The binder covers a surface of ribonuclease Z from Vulcanisaeta that is built mainly from β-strands. One strand near the target's C-terminus offers its backbone edge for pairing, and beside it lies a mixed patch of nonpolar and charged side chains, bordered by loops and the end of a helix. The binder is a 76-residue miniprotein.

Target sequence: MLIRITFLGTGAGMPGKDRYLPAILVEDGLRKILLDAGEGVQYRLFEIGVSPLKITHIFITHLHGDHVFGLPGLLATMAMLGRKEDLVISGPSGIVNFVKSSMEIVGDPPFHVRIYEIEPSIGIKDVINEENFSLQCTLAKHTVPDCAYSLNWRTYVGRFNPERAKELGVPITLWKRLHMGETVVLNDGRVIKPEDVVEIRSSGLVKVVYTGDTAPADSVVEISRGAQVLIHDSTFSMIEDGNLIWNQGHSRSVDAARVAKEAGVERLVLTHISNRYSDPELLAAEASEVFPNVIAARDLMSLMITS

Starting binder sequence: SEVEREINGAKDPLRQAILILRHIYRTLGIDPKDVAQVTQYGGDPSKKRIFLLELRDGRKIRARLHPNIRVELLSE

In silico complex, binder last:
């Protein structure tokens, strides 16, 4: 199973020369998930060869303009391209009204939007549960309600059992599809699932956490525990006054690193980087003194996690 | 080549990435199980086809995929 994380915008507050406003694309072969929708997000999607029509889910962390102002244009493009598939949107209180207002301007779209409006709170809430994928959230520490999201995948790593496939009457031409995790329908109408013919030797669990905007918070540590990737607010350098930055609901590079260390994540990715820093490697260098396995995100950088 | 045709014919970017990584691993003699993570550089058009392979043993391998799908092992 391959999961690709592409940083479409890694900036903070306003667009910069090298950094678009926050948006992250996560792809797992079945889903194309957009995390936040900063201005210009659809142009970034076109740049990487992803049609807006292919977005299946949009998860909004909070209702600040730099995270949502790309959404109306994206929805309008979906409507103009003749989208018919359902779109899932999740976000904090106010997201329903924002989407409705955007859709009124767009007109009468040919597709259905399923909206899950969250009241984020301390503690981990289940939001979405799909085959091999689930979404959870908690309350981050920001000046408005912010959903820190955990994206969770269950992967099967297993040995195909040809004797069982023969017993079930599965044609050999379907064996590879079943081994790759695809459910098939036989000519007689029986449904054969991968678990019917694949012995699970191990199951991989992949966990990716995206905090949105946050000061360092215990709730963020808790939802991040054991994550393969933590994508954390790192708006400022360690040289800034921590209390001032935290009162704005943001983190310094070293604050993100302390969260990563306490949560025991495998990799920290710093994002939401102030335009004042011409080289985000400064922030990664600072964070690495606390948590070595860290990178600073750059626009159009991607990470690929194999399980 | 058939490999070049598969890579260039992939319509989904994630599918294309899977085919590219498989090609890089075969060319460089890397077992996929030994790879912890892959970073693809962004922000600079000349770097879009550069891949950083981080191996579980701590090695870092940098490779360029040329338009003709030739894999070039990069220093550093």
């Amino acid at each position: 199973m391959l999961i690709r994380i592409t940083f479409l915008g890694t900036g903070a507050g306003m667009p910069g020369k090298d950094r678009y406003l926050p948006a992250i694309l996560v792809e797992d072969g079945l889903r194309k998930i957009l995390l936040d929708a900063g201005e210009g997000v659809q142009y970034r999607l076109f740049e990487i060869g992803v049609s807006p029509l292919k977005i299946t889910h949009i998860f909004i962390t909070h209702l600040h303009g730099d995270h949502v102002f790309g959404l109306p244009g994206l929805l309008a493009t979906m409507a103009m391209l003749g989208r018919k598939e359902d779109l899932v949107i999740s976000g904090p209180s106010g997201i329903v009204n924002f989407v409705k207002s955007s859709m009124e301007i767009v007109g009468d779209p040919p597709f259905h939007v399923r909206i899950y409006e969250i009241e984020p709170s301390i503690g981990i809430k289940d939001v979405i549960n799909e085959e091999n994928f689930s979404l959870q959230c908690t309350l981050a520490k920001h000046t408005v309600p912010d959903c820190a999201y955990s994206l969770n995948w269950r992967t099967y790593v297993g040995r195909f059992n040809p004797e069982r496939a023969k017993e079930l009457g599965v044609p050999i031409t379907l064996w590879k599809r079943l081994h790759m995790g695809e459910t098939v329908v036989l000519n007689d109408g029986r449904v054969i699932k991968p678990e019917d013919v694949v012995e699970i030797r191990s199951s991989g669990l992949v966990k990716v956490v995206y905090t949105g905007d946050t000061a360092p918070a215990d709730s963020v540590v808790e939802i991040s525990r054991g994550a393969q990737v933590l994508i954390h607010d790192s708006t400022f350098s360690m040289i800034e006054d921590g209390n001032l930055i935290w009162n704005q609901g943001h983190s310094r590079s070293v604050d993100a690193a302390r969260v990563a260390k306490e949560a025991g994540v495998e990799r920290l990715v710093l994002t939401h980087i102030s335009n004042r820093y011409s080289d985000p490697e400064l922030l990664a260098a600072e964070a690495s003194e606390v948590f070595p396995n860290v990178i600073a995100a750059r626009d159009l950088m991607s990470l690929m996690i194999t399980s | 080549s058939e490999v070049e045709r598969e890579i260039n014919g992939a319509k989904d970017p994630l599918r294309q990435a899977i085919l590219i990584l498989r090609h890089i691993y075969r060319t460089l003699g890397i077992d996929p199980k030994d790879v912890a993570q892959v970073t693809q550089y962004g922000g600079d058009p000349s770097k879009k086809r550069i891949f950083l392979l981080e191996l579980r043993d701590g090695r870092k391998i940098r490779a360029r995929l040329h338009p003709n799908i030739r894999v070039e092992l990069l220093s550093e």

In the starting design, Val38 and Gln40 of the binder's first strand form backbone hydrogen bonds with target Met304 and Ser302. The binder's second helix sets Pro13 against target Gly49 and Val50, and Leu14 against target Leu2, Arg4, Glu27 and Asp28.

All structures and outcomes here are computed predictions, not laboratory measurements. Each candidate is made from, and compared with, the best design so far, called the reference.

## Candidate 1: V38N

The change V38N, in the first strand, is disfavored by the calculation and is not kept. Asn38 preserves the backbone pairing with target Met304 and adds a hydrogen bond to its backbone, but binder Phe51 loses contact with that methionine. The extra bond probably does not repay the cost of placing an amide beside a nonpolar side chain.

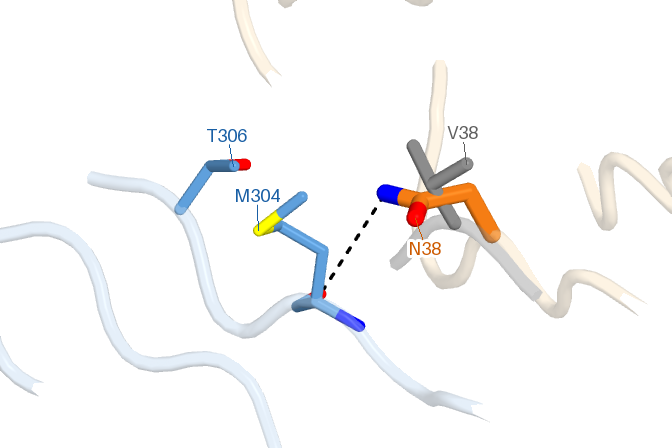
V38N beside target Met304 and Thr306, with the old side chain in gray, the new one in orange and target residues in blue. Each close-up shows one of several predicted models, with close polar atoms joined by dashes; only those that persist from model to model count as bonds in the text.

## Candidate 2: D12L

D12L is predicted to destabilize the complex greatly, so the reference stands. Binder Asp12, in the loop before the second helix, forms a salt bridge with target Lys32, though it also lies near the like charge of target Glu27. With leucine, the binder cannot be placed reliably. The attraction to the lysine may matter more than any relief from repulsion.

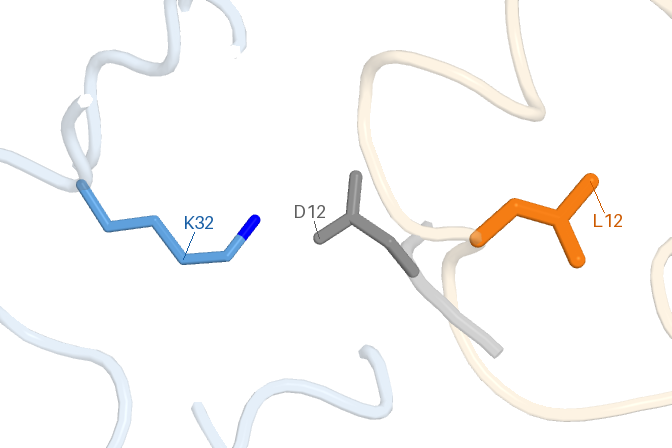
D12L, laid onto the reference pose, with target Lys32.

## Candidate 3: L14S+I18V+V35L

The combination L14S+I18V+V35L is far inferior by the score and is set aside. On the second helix, Ser14 only grazes the patch that leucine covers, and Val18 nearly loses target Leu2. In a binder loop, Leu35 gains a backbone hydrogen bond to target Thr306. Reduced packing by the shorter helix residues is a likely cause, although no change is isolated.

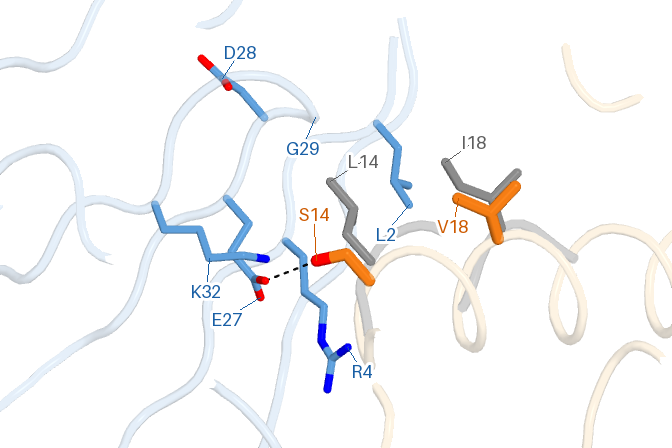
L14S and I18V with target Leu2, Arg4, Glu27 and Asp28.

## Candidate 4: L14F+L21K

Together, L14F+L21K are predicted to weaken binding severely, and the reference is unchanged. No dependable model of the complex emerges, so the new contacts are unknown. Both positions lie on the second helix, where Leu21 lightly touches target Leu2 and Met304. A lysine would bring charge to these nonpolar neighbors, but this candidate alone cannot separate the two changes.

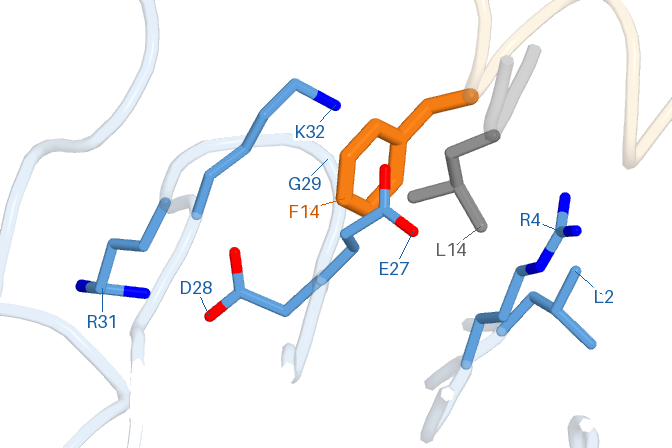
L14F, superimposed on the reference pose, near target Leu2, Arg4, Glu27 and Asp28.

## Candidate 5: Q37V+V38F

The calculation strongly disfavors Q37V+V38F, and the pair is dropped. Binder Val37 still rests against target Arg267. Binder Phe38 keeps the backbone pairing with target Met304 but loses valine's packing against it, and binder Phe51 also loses that contact. The ring may be too bulky for this site, though the neighboring change could contribute.

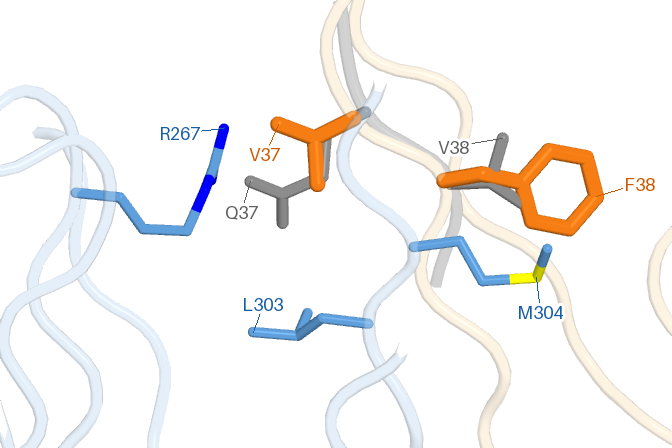
Q37V and V38F with target Arg267, Leu303 and Met304.

## Candidate 6: L14F

On its own, L14F is predicted to stabilize the complex, and this candidate becomes the reference. Binder Phe14 retains the contacts with target Leu2, Arg4, Glu27 and Asp28 and extends to Gly29. Binder Ala17 now meets target Arg4, while binder Ile18 leaves target Leu2. The broad ring plausibly covers this patch more fully. By inference, the loss in candidate 4 stems from Lys21, alone or in combination with Phe14.

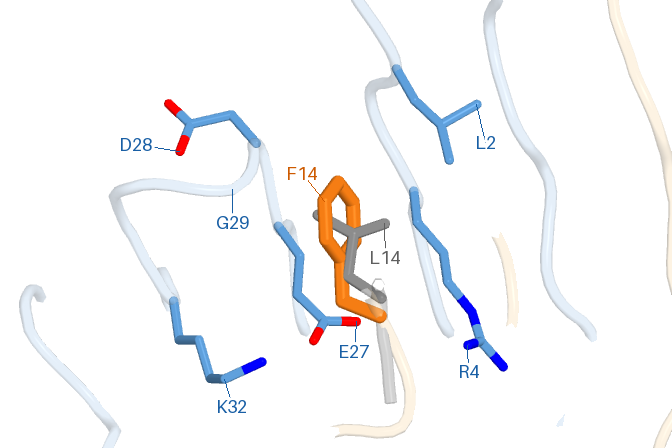
L14F among target Leu2, Arg4, Glu27, Asp28 and Gly29.

## Candidate 7: P13T+I61L+I69V

With P13T+I61L+I69V the score is essentially unchanged, and the reference is retained. Binder Thr13 keeps the backbone hydrogen bond to target Arg4 and adds another bond to it, but gives up proline's packing against target Gly49 and Val50. These effects may cancel. Binder positions 61 and 69, in the third and fourth strands, make no persistent target contact before or after.

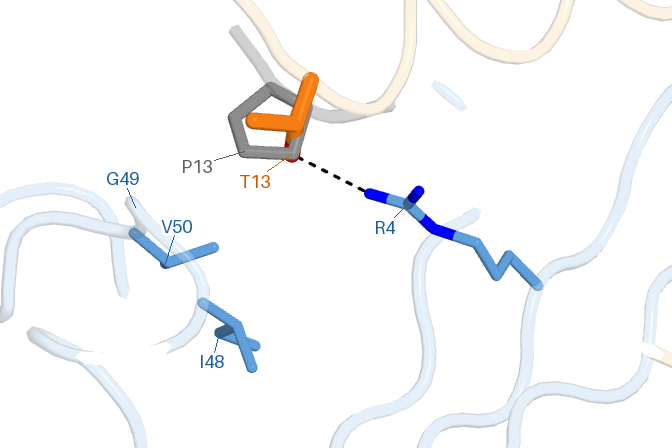
P13T with target Arg4, Ile48, Gly49 and Val50.

## Candidate 8: F14Y+G43H

The pair F14Y+G43H is predicted to strengthen binding, and both changes are carried forward. Binder Tyr14 preserves the ring's contacts and adds hydrogen bonds to the backbone of target Leu2 and Asp28, as its hydroxyl allows. In the loop after the first strand, Gly43 scarcely reaches target Leu300, whereas His43 lies against target Glu47, Ile48 and Leu300 and hydrogen bonds to the glutamate. Each new residue combines packing with a polar bond, and either or both may account for the gain.

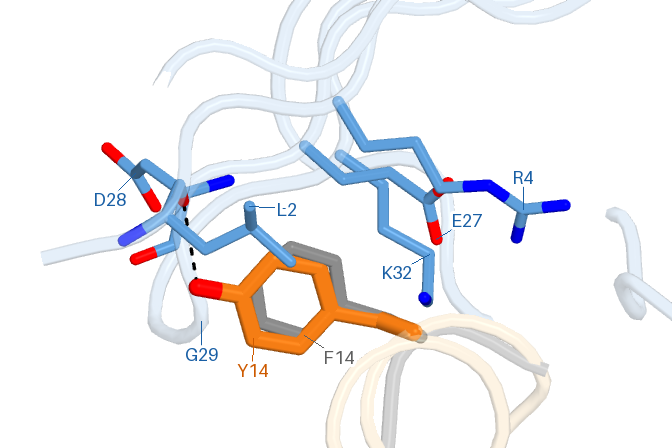
F14Y with target Leu2, Arg4, Glu27, Asp28 and Gly29.

## Candidate 9: P13S+Y41M+H43V

By the score, P13S+Y41M+H43V is markedly inferior, and none of it is kept. Binder Ser13 hydrogen bonds to target Arg4 but lacks proline's backbone bond to it and the contact with target Gly49. Binder Met41 touches target Met301 as tyrosine does. Binder Val43 loses target Glu47 and only brushes Ile48 and Leu300. The salt bridge from binder Asp12 to target Lys32 also disappears, so several losses may add up.

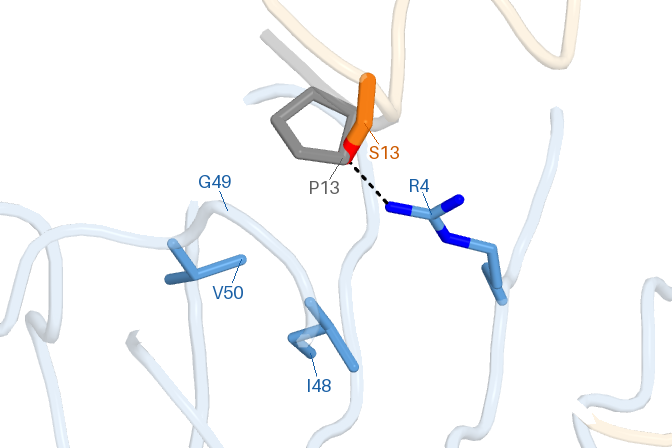
P13S near target Arg4, Ile48, Gly49 and Val50.

## Candidate 10: Y14N+V38W+Q40L

A large destabilization of the complex is predicted for Y14N+V38W+Q40L, leaving the reference in place. The binder's position is too uncertain to assign contacts. Binder Asn14 is probably too small to replace the tyrosine ring, and Trp38 may crowd target Met304. Leu40 alters a binder residue that pairs with target Ser302, and its share is unknown.

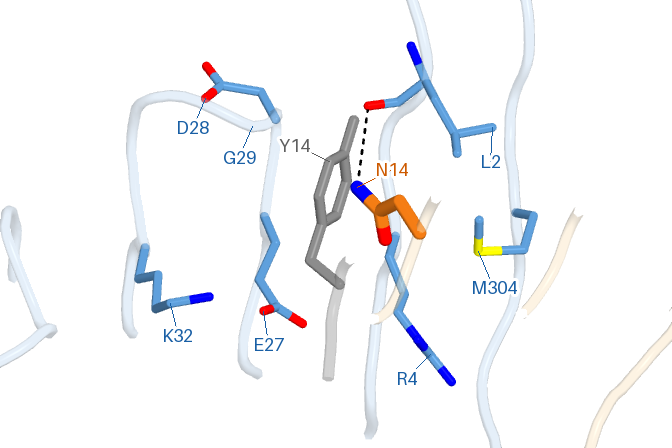
Y14N with target residues including Leu2, Arg4, Glu27 and Asp28.

## Candidate 11: D12I+V38E+T39R

The set D12I+V38E+T39R is heavily disfavored by the calculation and is discarded. Again, no reliable bound arrangement is found. Binder Ile12 removes the charge that pairs with target Lys32, as in candidate 2. Binder Glu38 and Arg39 put charges where the reference contacts target Met304 and Met301. Any of these could disrupt the interface.

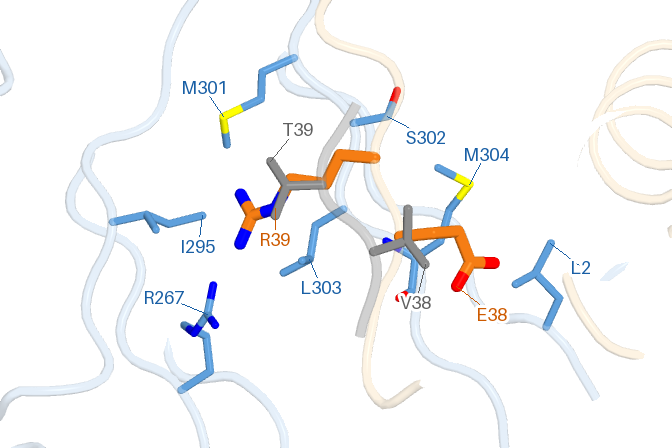
V38E and T39R, laid onto the reference pose, near target Met301, Ser302, Leu303 and Met304.

## Candidate 12: P13F

P13F is predicted to weaken binding, so proline stays. Binder Phe13 keeps the backbone bond to target Arg4 and trades contact with target Gly49 for packing against Arg4, Thr6, Ile48 and Val50. Hydrogen bonds appear elsewhere, but binder Tyr14 loses target Arg4. The contacts do not clearly explain the result, though the new ring may compete with the tyrosine.

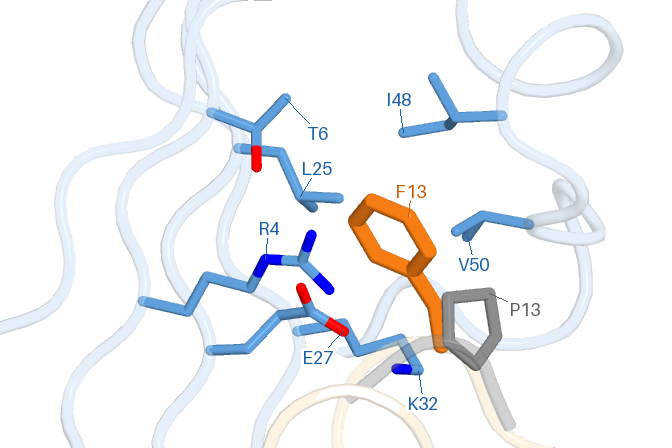
P13F with target Arg4, Thr6, Ile48 and Val50.

## Candidate 13: L21I+Q40L

The candidate carrying L21I+Q40L is much inferior by the score and is not adopted. Binder Ile21 still contacts target Met304, and binder Leu40 keeps the backbone pairing with target Ser302. These unchanged contacts do not account for the loss.

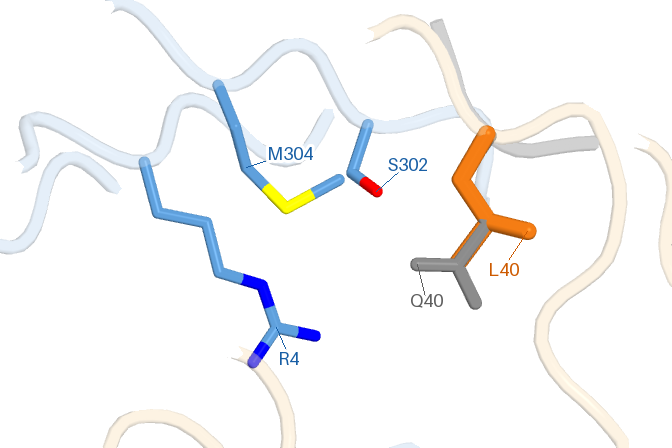
Q40L with target Arg4, Ser302 and Met304.

## Candidate 14: A36K+Q37F+V38I

The calculation favors A36K+Q37F+V38I, and all three first-strand changes enter the reference. Where alanine makes only faint contact, binder Lys36 forms a salt bridge with target Glu266 and backbone bonds with target Thr306. Binder Phe37 keeps glutamine's contacts with target Arg267 and Leu303 and adds Glu266 and Ile305. Binder Ile38 maintains pairing and packing with target Met304, which binder Leu21 no longer touches. Complementary charge and wider coverage probably help, but the credit cannot be divided.

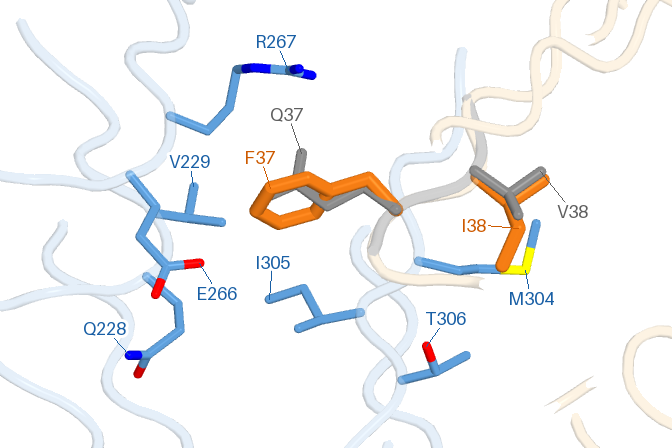
Q37F and V38I with target Glu266, Arg267, Met304, Ile305 and Thr306.

## Candidate 15: L21N+I38V

L21N+I38V is neither favored nor disfavored by the calculation, and the reference holds. Binder Asn21 loses leucine's contact with target Leu2, which binder Ile18 takes up, perhaps in compensation. Binder Val38 retains only the backbone pairing with target Met304, and binder Lys36 loses its salt bridge. This suggests that neither that bridge nor Ile38 is essential to the preceding gain.

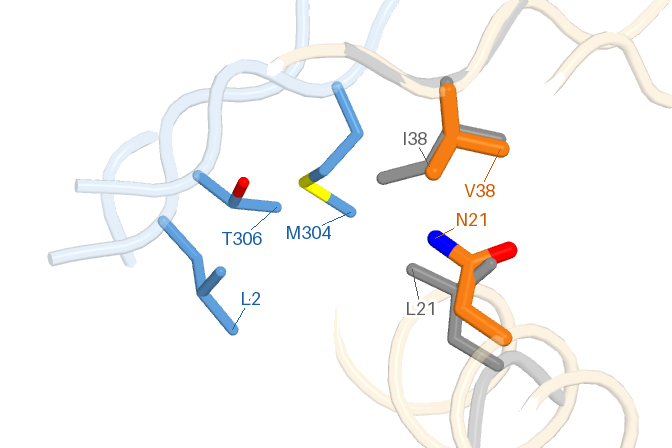
I38V and L21N with target Leu2, Met304 and Thr306.

## The preferred design and its interface

Candidate 14 is the best design overall and is far superior to the start by the score. It differs from the start by L14Y+A36K+Q37F+V38I+G43H, and its interface is predicted with confidence.

Final binder sequence: SEVEREINGAKDPYRQAILILRHIYRTLGIDPKDVKFITQYGHDPSKKRIFLLELRDGRKIRARLHPNIRVELLSE

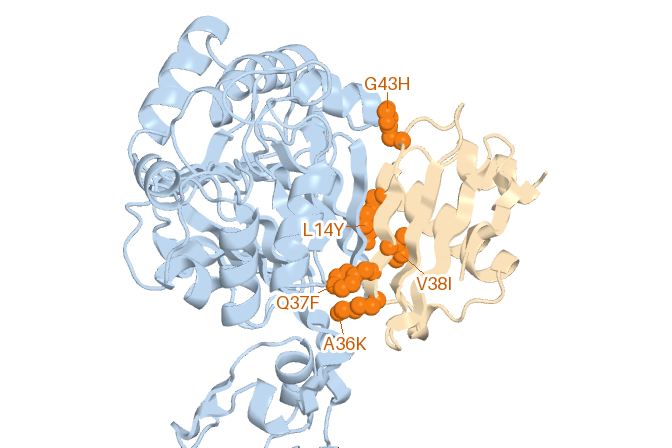
The whole final complex, with the target in pale blue, the binder in pale orange and side chains that differ from the start as orange spheres.

The predictions favor a binder strand whose positions 36, 38 and 40 pair with the backbone of target Thr306, Met304 and Ser302. Binder position 38 suits a compact, β-branched nonpolar residue, valine or isoleucine. Binder Lys36 and Phe37, near target Glu266 and Arg267, are favored as part of a group.

On the binder's helix, the clearest preference is an aromatic ring at position 14, over target Leu2, Arg4 and Glu27 to Gly29. Tyrosine there is favored together with binder His43, which reaches target Glu47. Binder position 12 is best left as aspartate, opposite target Lys32, and position 13 accepts proline or threonine.

The predictions argue against a nonpolar residue at binder position 12, phenylalanine at 13, lysine at 21 and asparagine at 38. With less certainty, because they occur only in combinations, they also disfavor small polar residues at 14, aromatic or charged residues at 38, leucine at 40 and valine at 43.